The surface that this minibinder covers is mostly one helical face of its target, where small nonpolar side chains lie among polar and charged ones, bordered by a strand and loops. The target is a DNA-binding transcriptional regulator of the GntR family from Actinomycetes, or possibly one domain of it.

Target sequence: MIKWEPKYRYEEVADDLRERIHSGEFPPRTAIPAIPRIMQQYEVGRNTALHAVAVLAEEGLVVIKRSQGTFVVPPEDRPA

Starting binder, 73 residues: SRTEREFRRLSAEFYALLQQALAQKRESPERQRQLDRILDELYRAAEESSGLVSELVEAFRSFDEAEAALAAQ

Modelled complex:
Amino acid sequence: MIKWEPKYRYEEVADDLRERIHSGEFPPRTAIPAIPRIMQQYEVGRNTALHAVAVLAEEGLVVIKRSQGTFVVPPEDRPA
Amino acid sequence: SRTEREFRRLSAEFYALLQQALAQKRESPERQRQLDRILDELYRAAEESSGLVSELVEAFRSFDEAEAALAAQ
Repeated sequence: MIKWEPKYRYEEVADDLRERIHSGEFPPRTAIPAIPRIMQQYEVGRNTALHAVAVLAEEGLVVIKRSQGTFVVPPEDRPA
Repeated sequence: SRTEREFRRLSAEFYALLQQALAQKRESPERQRQLDRILDELYRAAEESSGLVSELVEAFRSFDEAEAALAAQ
């Protein structure tokens, strides 16, 4: 029996961005889409987009750089 | 630091507004706008200090949980 648990939209956005990073769509040291583009691509509001990016940053997958964007952390610099 | 003090001050205001919404069992457009503004400010403060990212995520999680609780009423 599969246990069903609903997901918040921010989790779905974070999961999709994580998959796109791991697939190589956004190479290490390059930027992921900016917040307005994320909002457009996933049809979500600003808070949801910010939340998803913050989750990826907490995981160490991206780093948020003021005024420059959000960049993919090289695999060797990610938490174990 | 000044950024960390600003973050804590904003966080206290944020959680106070959330508690008010939950205690009143409703949200208002004015409170929603205040909450959105503060989340934006918290995000900007965390851009300056990576040590605040976990606290930022917790603030967003608390916001989503409160919205879900109010919607379920």

The binder's second helix reaches target Arg46, Asn47, Leu50, Ile64 and Arg66. Its third helix runs along the target helix from Asn47 to Glu58 and also meets target Tyr8 and Tyr10. All structures and binding outcomes here come from computation, not measurement.

Each candidate adds mutations to the template, the best binder so far, which is initially the starting sequence. Mutations are carried forward only when a candidate becomes the template.

## Candidate 1

In p.Glu47Gln/p.Leu56Phe, the binder gives up a glutamate lying against target Ile64 and Arg66 and a leucine resting on target Ala54. Binding is predicted to be much weaker. No reliable bound arrangement emerges, so contacts cannot show which mutation is responsible.

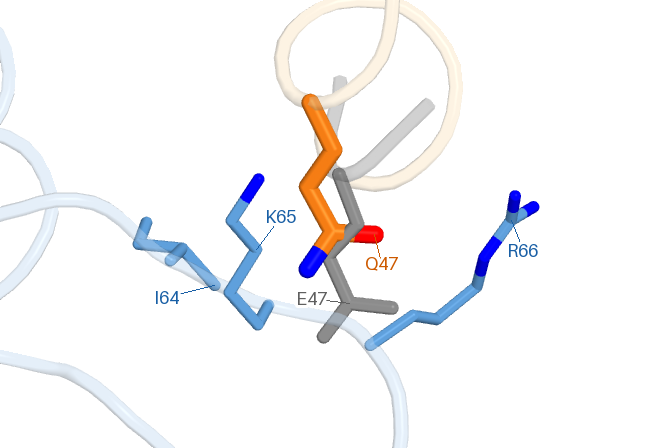
Binder p.Glu47Gln beside target Ile64, Lys65 and Arg66, with the old side chain gray, the new one orange and target residues blue. These views use one predicted model apiece and draw its polar contacts as dashes; the text goes by what most predictions agree on, which may be fewer bonds.

## Candidate 2

The pair p.Leu56Phe/p.Phe63Gln alters the third helix, where the leucine covers target Ala54 and the phenylalanine grazes target Asn47. This candidate is predicted to bind much more weakly and cannot be placed with confidence. Both candidates so far share binder Phe56, which suggests, without proving, that a ring fits poorly there.

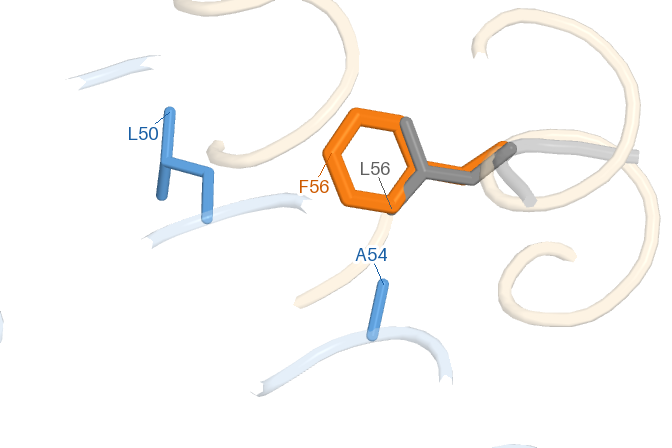
Binder p.Leu56Phe with target Leu50 and Ala54.

## Candidate 3

With p.Tyr43Lys/p.Val57Gln, polar side chains replace a tyrosine lying on target Leu50 and Ile64 and a valine nestled among target Ala54, Val55 and Glu58. Much weaker binding is predicted, with no well-defined complex. Lysine and glutamine probably make poor covers for these largely nonpolar patches, since burying their tips costs hydration.

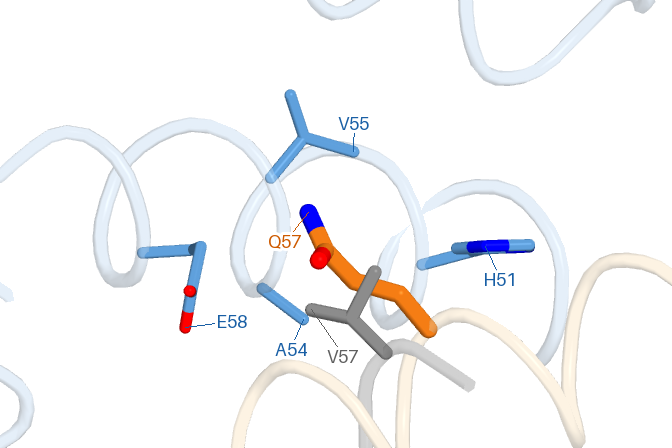
Binder p.Val57Gln with target His51, Ala54, Val55 and Glu58.

## Candidate 4

The mutations p.Phe60Pro/p.Asp64His replace a ring spanning target Asn47, Leu50 and His51, and an aspartate that hydrogen-bonds to that histidine and touches target Tyr8 and Tyr10. The candidate is predicted to bind far more weakly, and its position on the target is unresolved. A mid-helix proline may distort the backbone, though the loss of either original side chain could also matter.

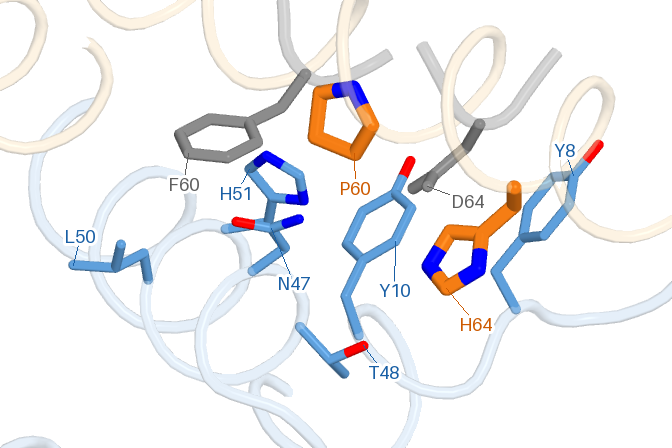
Binder p.Phe60Pro/p.Asp64His with target Tyr8, Tyr10, Asn47, Leu50 and His51.

## Candidate 5

On the second helix, p.Tyr43Glu/p.Glu48Leu changes the tyrosine over target Leu50 and Ile64 and the glutamate salt-bridged to target Arg66. Predicted binding is much weaker, and no dependable pose results. Placing a charge against hydrocarbon and removing an ion pair are both plausible costs.

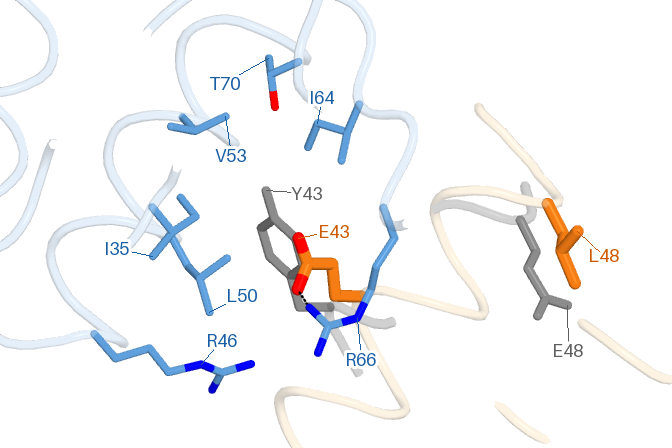
Binder p.Tyr43Glu/p.Glu48Leu with target residues including Leu50, Ile64 and Arg66.

## Candidate 6

Near the start of the third helix, p.Val53Ile/p.Ser54Pro replaces a valine touching target Ala57 and Glu58 and a serine hydrogen-bonded to that glutamate. The candidate is predicted to bind more tightly and becomes the template.

Binder Ile53 keeps the valine's partners, while Pro54 lacks the hydrogen bond and only brushes target Glu58. Binder Asp64 also loses contact with target Tyr10. Isoleucine may fill the space better, and proline often suits a helix's first turn, where no backbone amide hydrogen is needed, but their contributions cannot be separated.

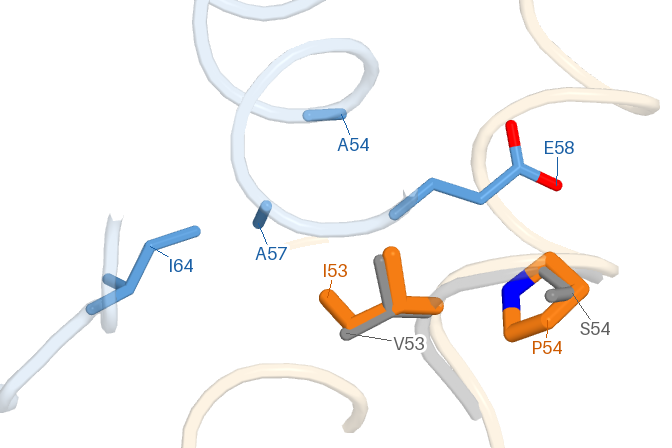
Binder p.Val53Ile/p.Ser54Pro with target Ala54, Ala57, Glu58 and Ile64.

## Candidate 7

In p.Leu39Asn/p.Val57Gly, the original leucine scarcely reaches target Asn47, whereas the valine sits against target Ala54, Val55 and Glu58. The result is predicted to bind much more weakly, without a trustworthy bound structure. Glycine removes the side chain and tends to loosen helices, either of which may contribute.

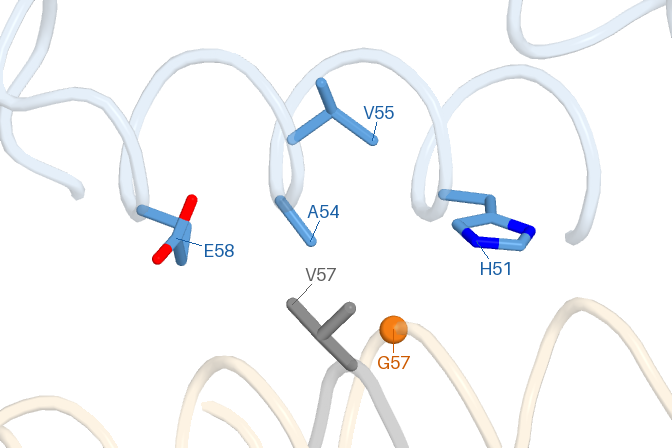
Binder p.Val57Gly with target His51, Ala54, Val55 and Glu58.

## Candidate 8

Two tyrosines enter with p.Glu48Tyr/p.Phe60Tyr, replacing the salt-bridge partner of target Arg66 and the ring on target Asn47, Leu50 and His51. Weaker binding is predicted. Binder Tyr60 retains the ring's contacts, while Tyr48 finds no lasting partner. The missing ion pair is the more visible explanation, although the added hydroxyl at position 60 may carry its own cost.

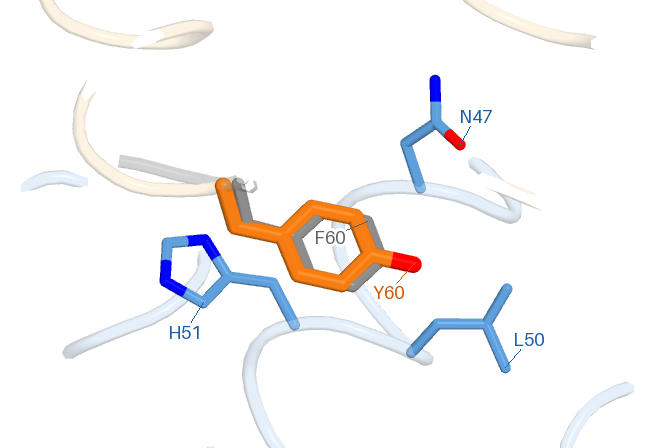
Binder p.Phe60Tyr with target Asn47, Leu50 and His51.

## Candidate 9

The pair p.Glu48Arg/p.Arg61Ala reverses the charge paired with target Arg66 and shortens an arginine that skims target Tyr10 and His51. This candidate is predicted to bind far more weakly. Binder Arg48 makes no stable contact and Ala61 just reaches target His51, though binder Asp64 regains target Tyr10. Exchanging attraction to the target arginine for repulsion is a likely factor.

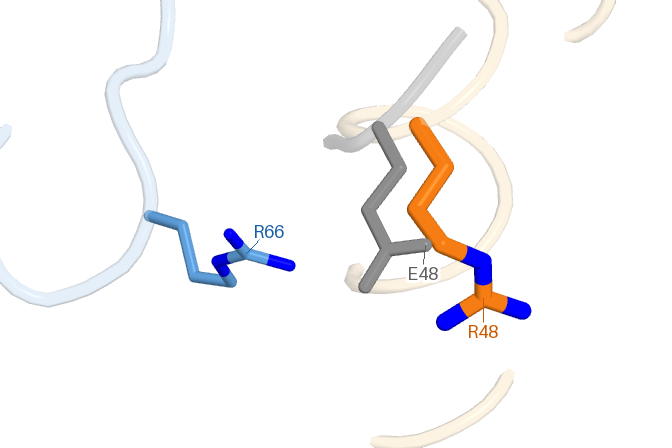
Binder p.Glu48Arg with target Arg66.

## Candidate 10

With p.Glu48Gln/p.Phe63Asp, the glutamate paired with target Arg66 becomes neutral, and the phenylalanine at the edge of target Asn47 becomes acidic. Binding is predicted to weaken. Both new side chains make only glancing contact with those same partners. Glutamine has nearly the shape of glutamate, so charge may be what counts at binder position 48, though the second mutation clouds the comparison.

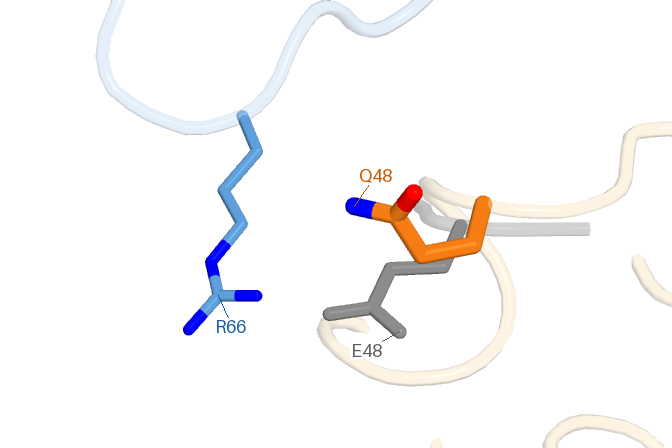
Binder p.Glu48Gln with target Arg66.

## Candidate 11

The mutations p.Phe60Leu/p.Asp64Phe replace the ring over target Asn47, Leu50 and His51 and the aspartate that touches target Tyr8 and hydrogen-bonds to His51. Much weaker binding is predicted. Binder Leu60 reaches only target His51, while binder Phe64 lies against target Tyr10, Asn47, Thr48 and His51. The new ring apparently cannot make up for the lost packing and hydrogen bond.

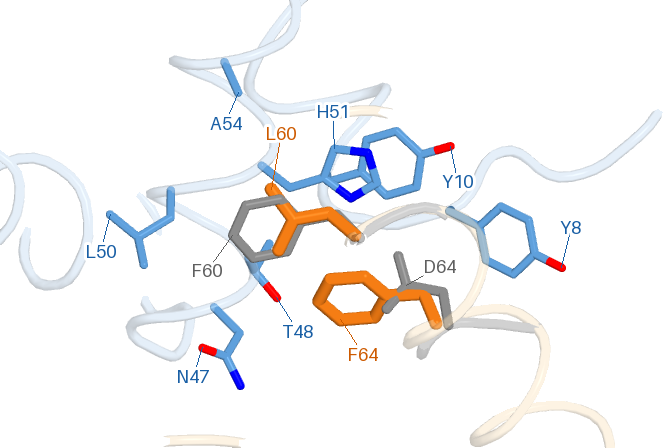
Binder p.Phe60Leu/p.Asp64Phe with target Tyr8, Tyr10, Asn47, Thr48, Leu50 and His51.

## Candidate 12

In p.Phe14Leu/p.Glu27Asn, the changes fall in the binder's first helix and a loop, at residues with no persistent target contact. The candidate is predicted to bind more tightly and takes over as the template. Neither new residue engages the target, so contacts do not explain the gain. An effect on the binder's own fold is possible.

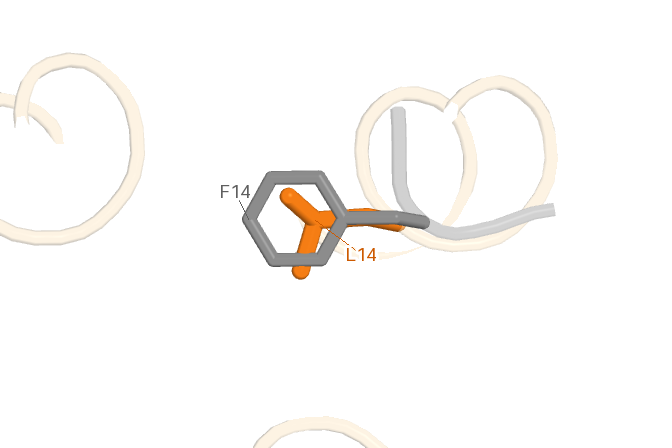
Binder p.Phe14Leu, with no target residue near enough to draw.

## Candidate 13

The pair p.Tyr43Arg/p.Phe60Ala exchanges two rings, one on target Leu50 and Ile64, the other on target Asn47, Leu50 and His51. Predicted binding is far weaker, and no convincing complex forms. Stripping both aromatic side chains from target Leu50 probably undoes the nonpolar center of the interface.

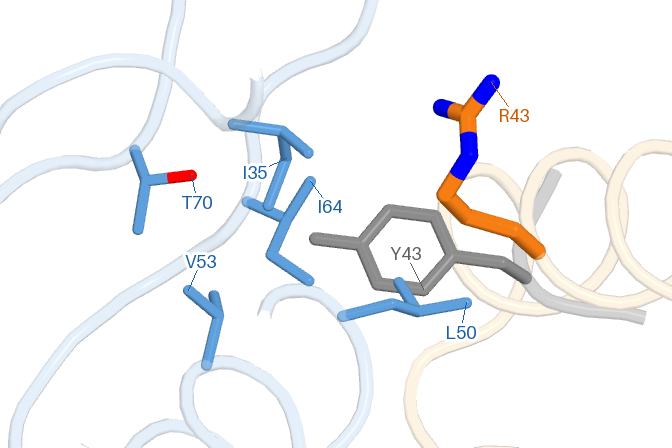
Binder p.Tyr43Arg with target Ile35, Leu50, Val53, Ile64 and Thr70.

## Candidate 14

Both sites in p.Leu39Lys/p.Phe63Asp face target Asn47, which the leucine grazes and the phenylalanine, in this template, rests against. The candidate is predicted to bind much more weakly. Binder Lys39 now lies against the asparagine, but Asp63 has no steady partner and Phe60 loses its contact with that asparagine. Charged side chains may disturb the nonpolar cover around it.

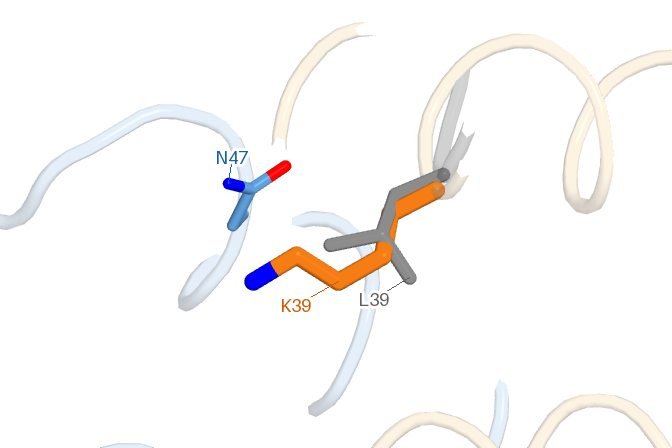
Binder p.Leu39Lys with target Asn47.

## Candidate 15

With p.Pro54Arg/p.Ala68Ile, larger side chains replace residues that lightly touch target Glu58 and Tyr8, respectively. Weaker binding is predicted. Binder Ile68 settles against the tyrosine, but Arg54 forms no salt bridge with the glutamate. Losing proline's backbone restraint may outweigh the added packing.

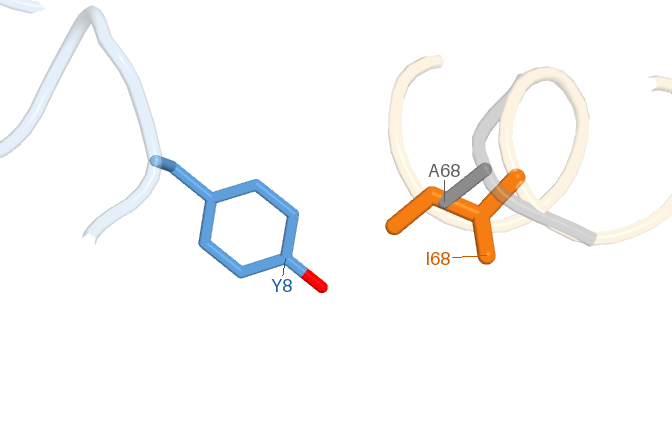
Binder p.Ala68Ile with target Tyr8.

## Candidate 16

The mutations p.Glu47Ala/p.Glu55Ala trim two glutamates, the first against target Ile64 and Arg66, the second without a regular target contact. This candidate is predicted to bind more tightly and becomes the template.

Binder Ala47 keeps both contacts, Ala55 stays clear of the target, and binder Arg44 now lies against target Arg66 despite their like charges. A small nonpolar residue may suit target Ile64 better than a carboxylate, and alanine favors helices at either site. Neither mutation is tested alone.

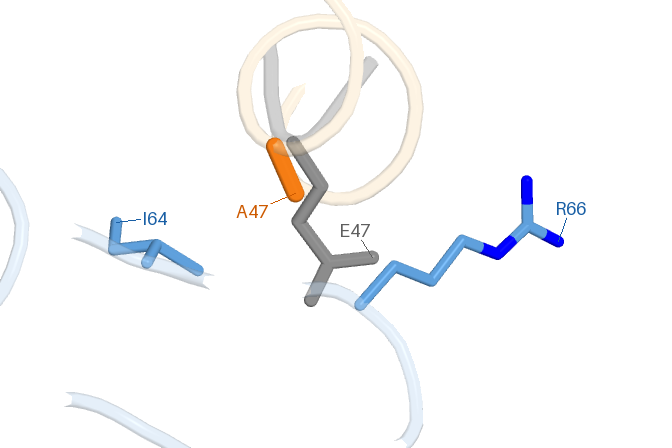
Binder p.Glu47Ala with target Ile64 and Arg66.

## Candidate 17

In p.Glu48Leu/p.Pro54Val, the binder gives up the glutamate that leans on and pairs with target Arg66, and the proline skimming target Glu58. It is predicted to bind more weakly. The replacements hardly reach those partners, so added hydrocarbon seems to offer little in return for the salt bridge and the proline.

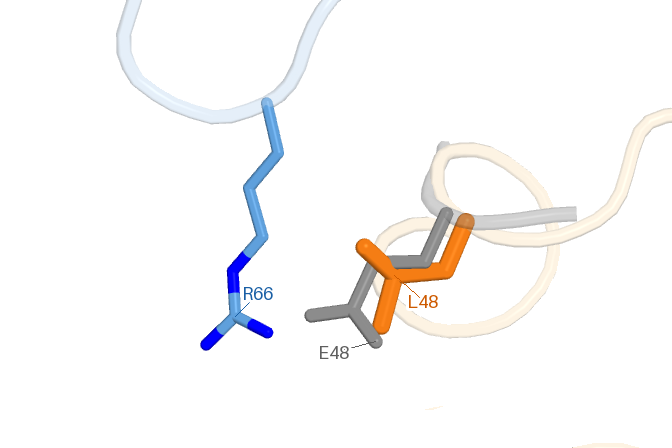
Binder p.Glu48Leu with target Arg66.

## Candidate 18

The pair p.Ala47Gln/p.Pro54Ser lengthens the residue on target Ile64 and Arg66 and restores serine where proline brushes target Glu58. Predicted binding is weaker. Binder Gln47 keeps the same partners and Ser54 regains its hydrogen bond, so contacts alone do not account for the result. It is consistent with a preference for the alanine, the proline or both.

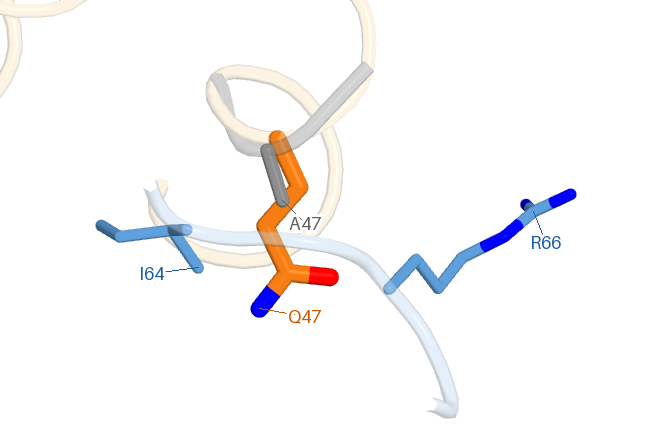
Binder p.Ala47Gln with target Ile64 and Arg66.

## Candidate 19

With p.Glu48Met/p.Val57Glu, the changes fall on the ionic partner of target Arg66 and the valine among target Ala54, Val55 and Glu58. The candidate is predicted to bind much more weakly.

Binder Met48 scarcely meets the arginine, while Glu57 hydrogen-bonds to target His51 and keeps only Val55 of the valine's target partners. Binder Pro54 and Ala68 gain packing against target Glu58 and Tyr8, respectively. These additions probably cannot offset a lost salt bridge and an acid placed near target Glu58.

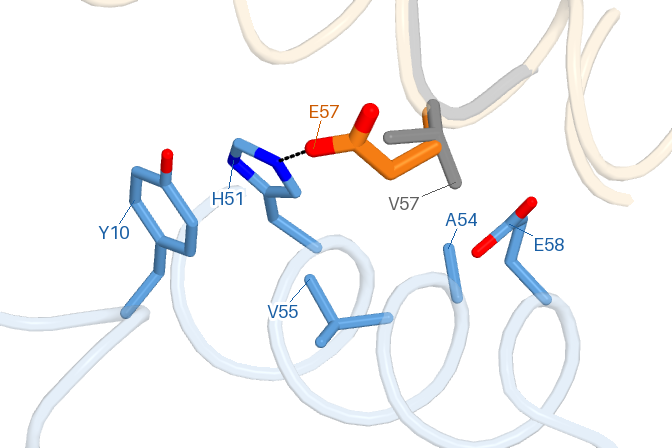
Binder p.Val57Glu with target Tyr10, His51, Ala54, Val55 and Glu58.

## What the target asks of a binder

The best design is candidate 16, which carries p.Phe14Leu/p.Glu27Asn/p.Glu47Ala/p.Val53Ile/p.Ser54Pro/p.Glu55Ala. It is predicted to bind much more tightly than the starting binder, through a confidently modelled interface.

Final sequence: SRTEREFRRLSAELYALLQQALAQKRNSPERQRQLDRILDELYRAAAESSGLIPALVEAFRSFDEAEAALAAQ

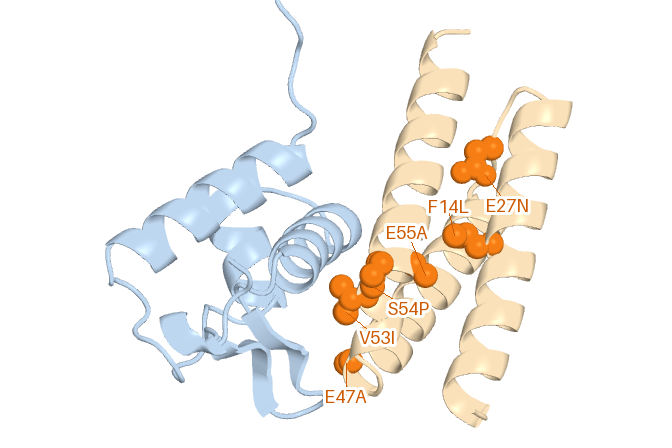
The final complex, with the target pale blue, the binder pale orange and side chains that differ from the start as orange spheres.

The predictions favor a nonpolar center. Aromatic binder residues Tyr43 and Phe60 share target Leu50, while aliphatic Ile53, Leu56 and Val57 cover the target helix around Ala54 and Ala57. Binder Phe63 extends this cover to target Asn47.

Around that center, they favor matched polar partners, notably binder Glu48 with target Arg66 and binder Asp64 with target His51. Binder Asp36 hydrogen-bonds to target Asn47 and binder Asp40 pairs with target Arg46, but neither is tested by mutation. Alanine at binder position 47 and proline at 54 both accompany tighter predicted binding.

The predictions disfavor charged or polar replacements in the center, a ring at binder position 56, glycine at 57, a nonaromatic residue at 60, aspartate at 63 and loss of the acid at 48 or 64. Because every candidate changes two residues, these preferences remain inferences. Across the candidates, new contacts do not rescue predicted binding when central packing or the salt bridge to target Arg66 is lost.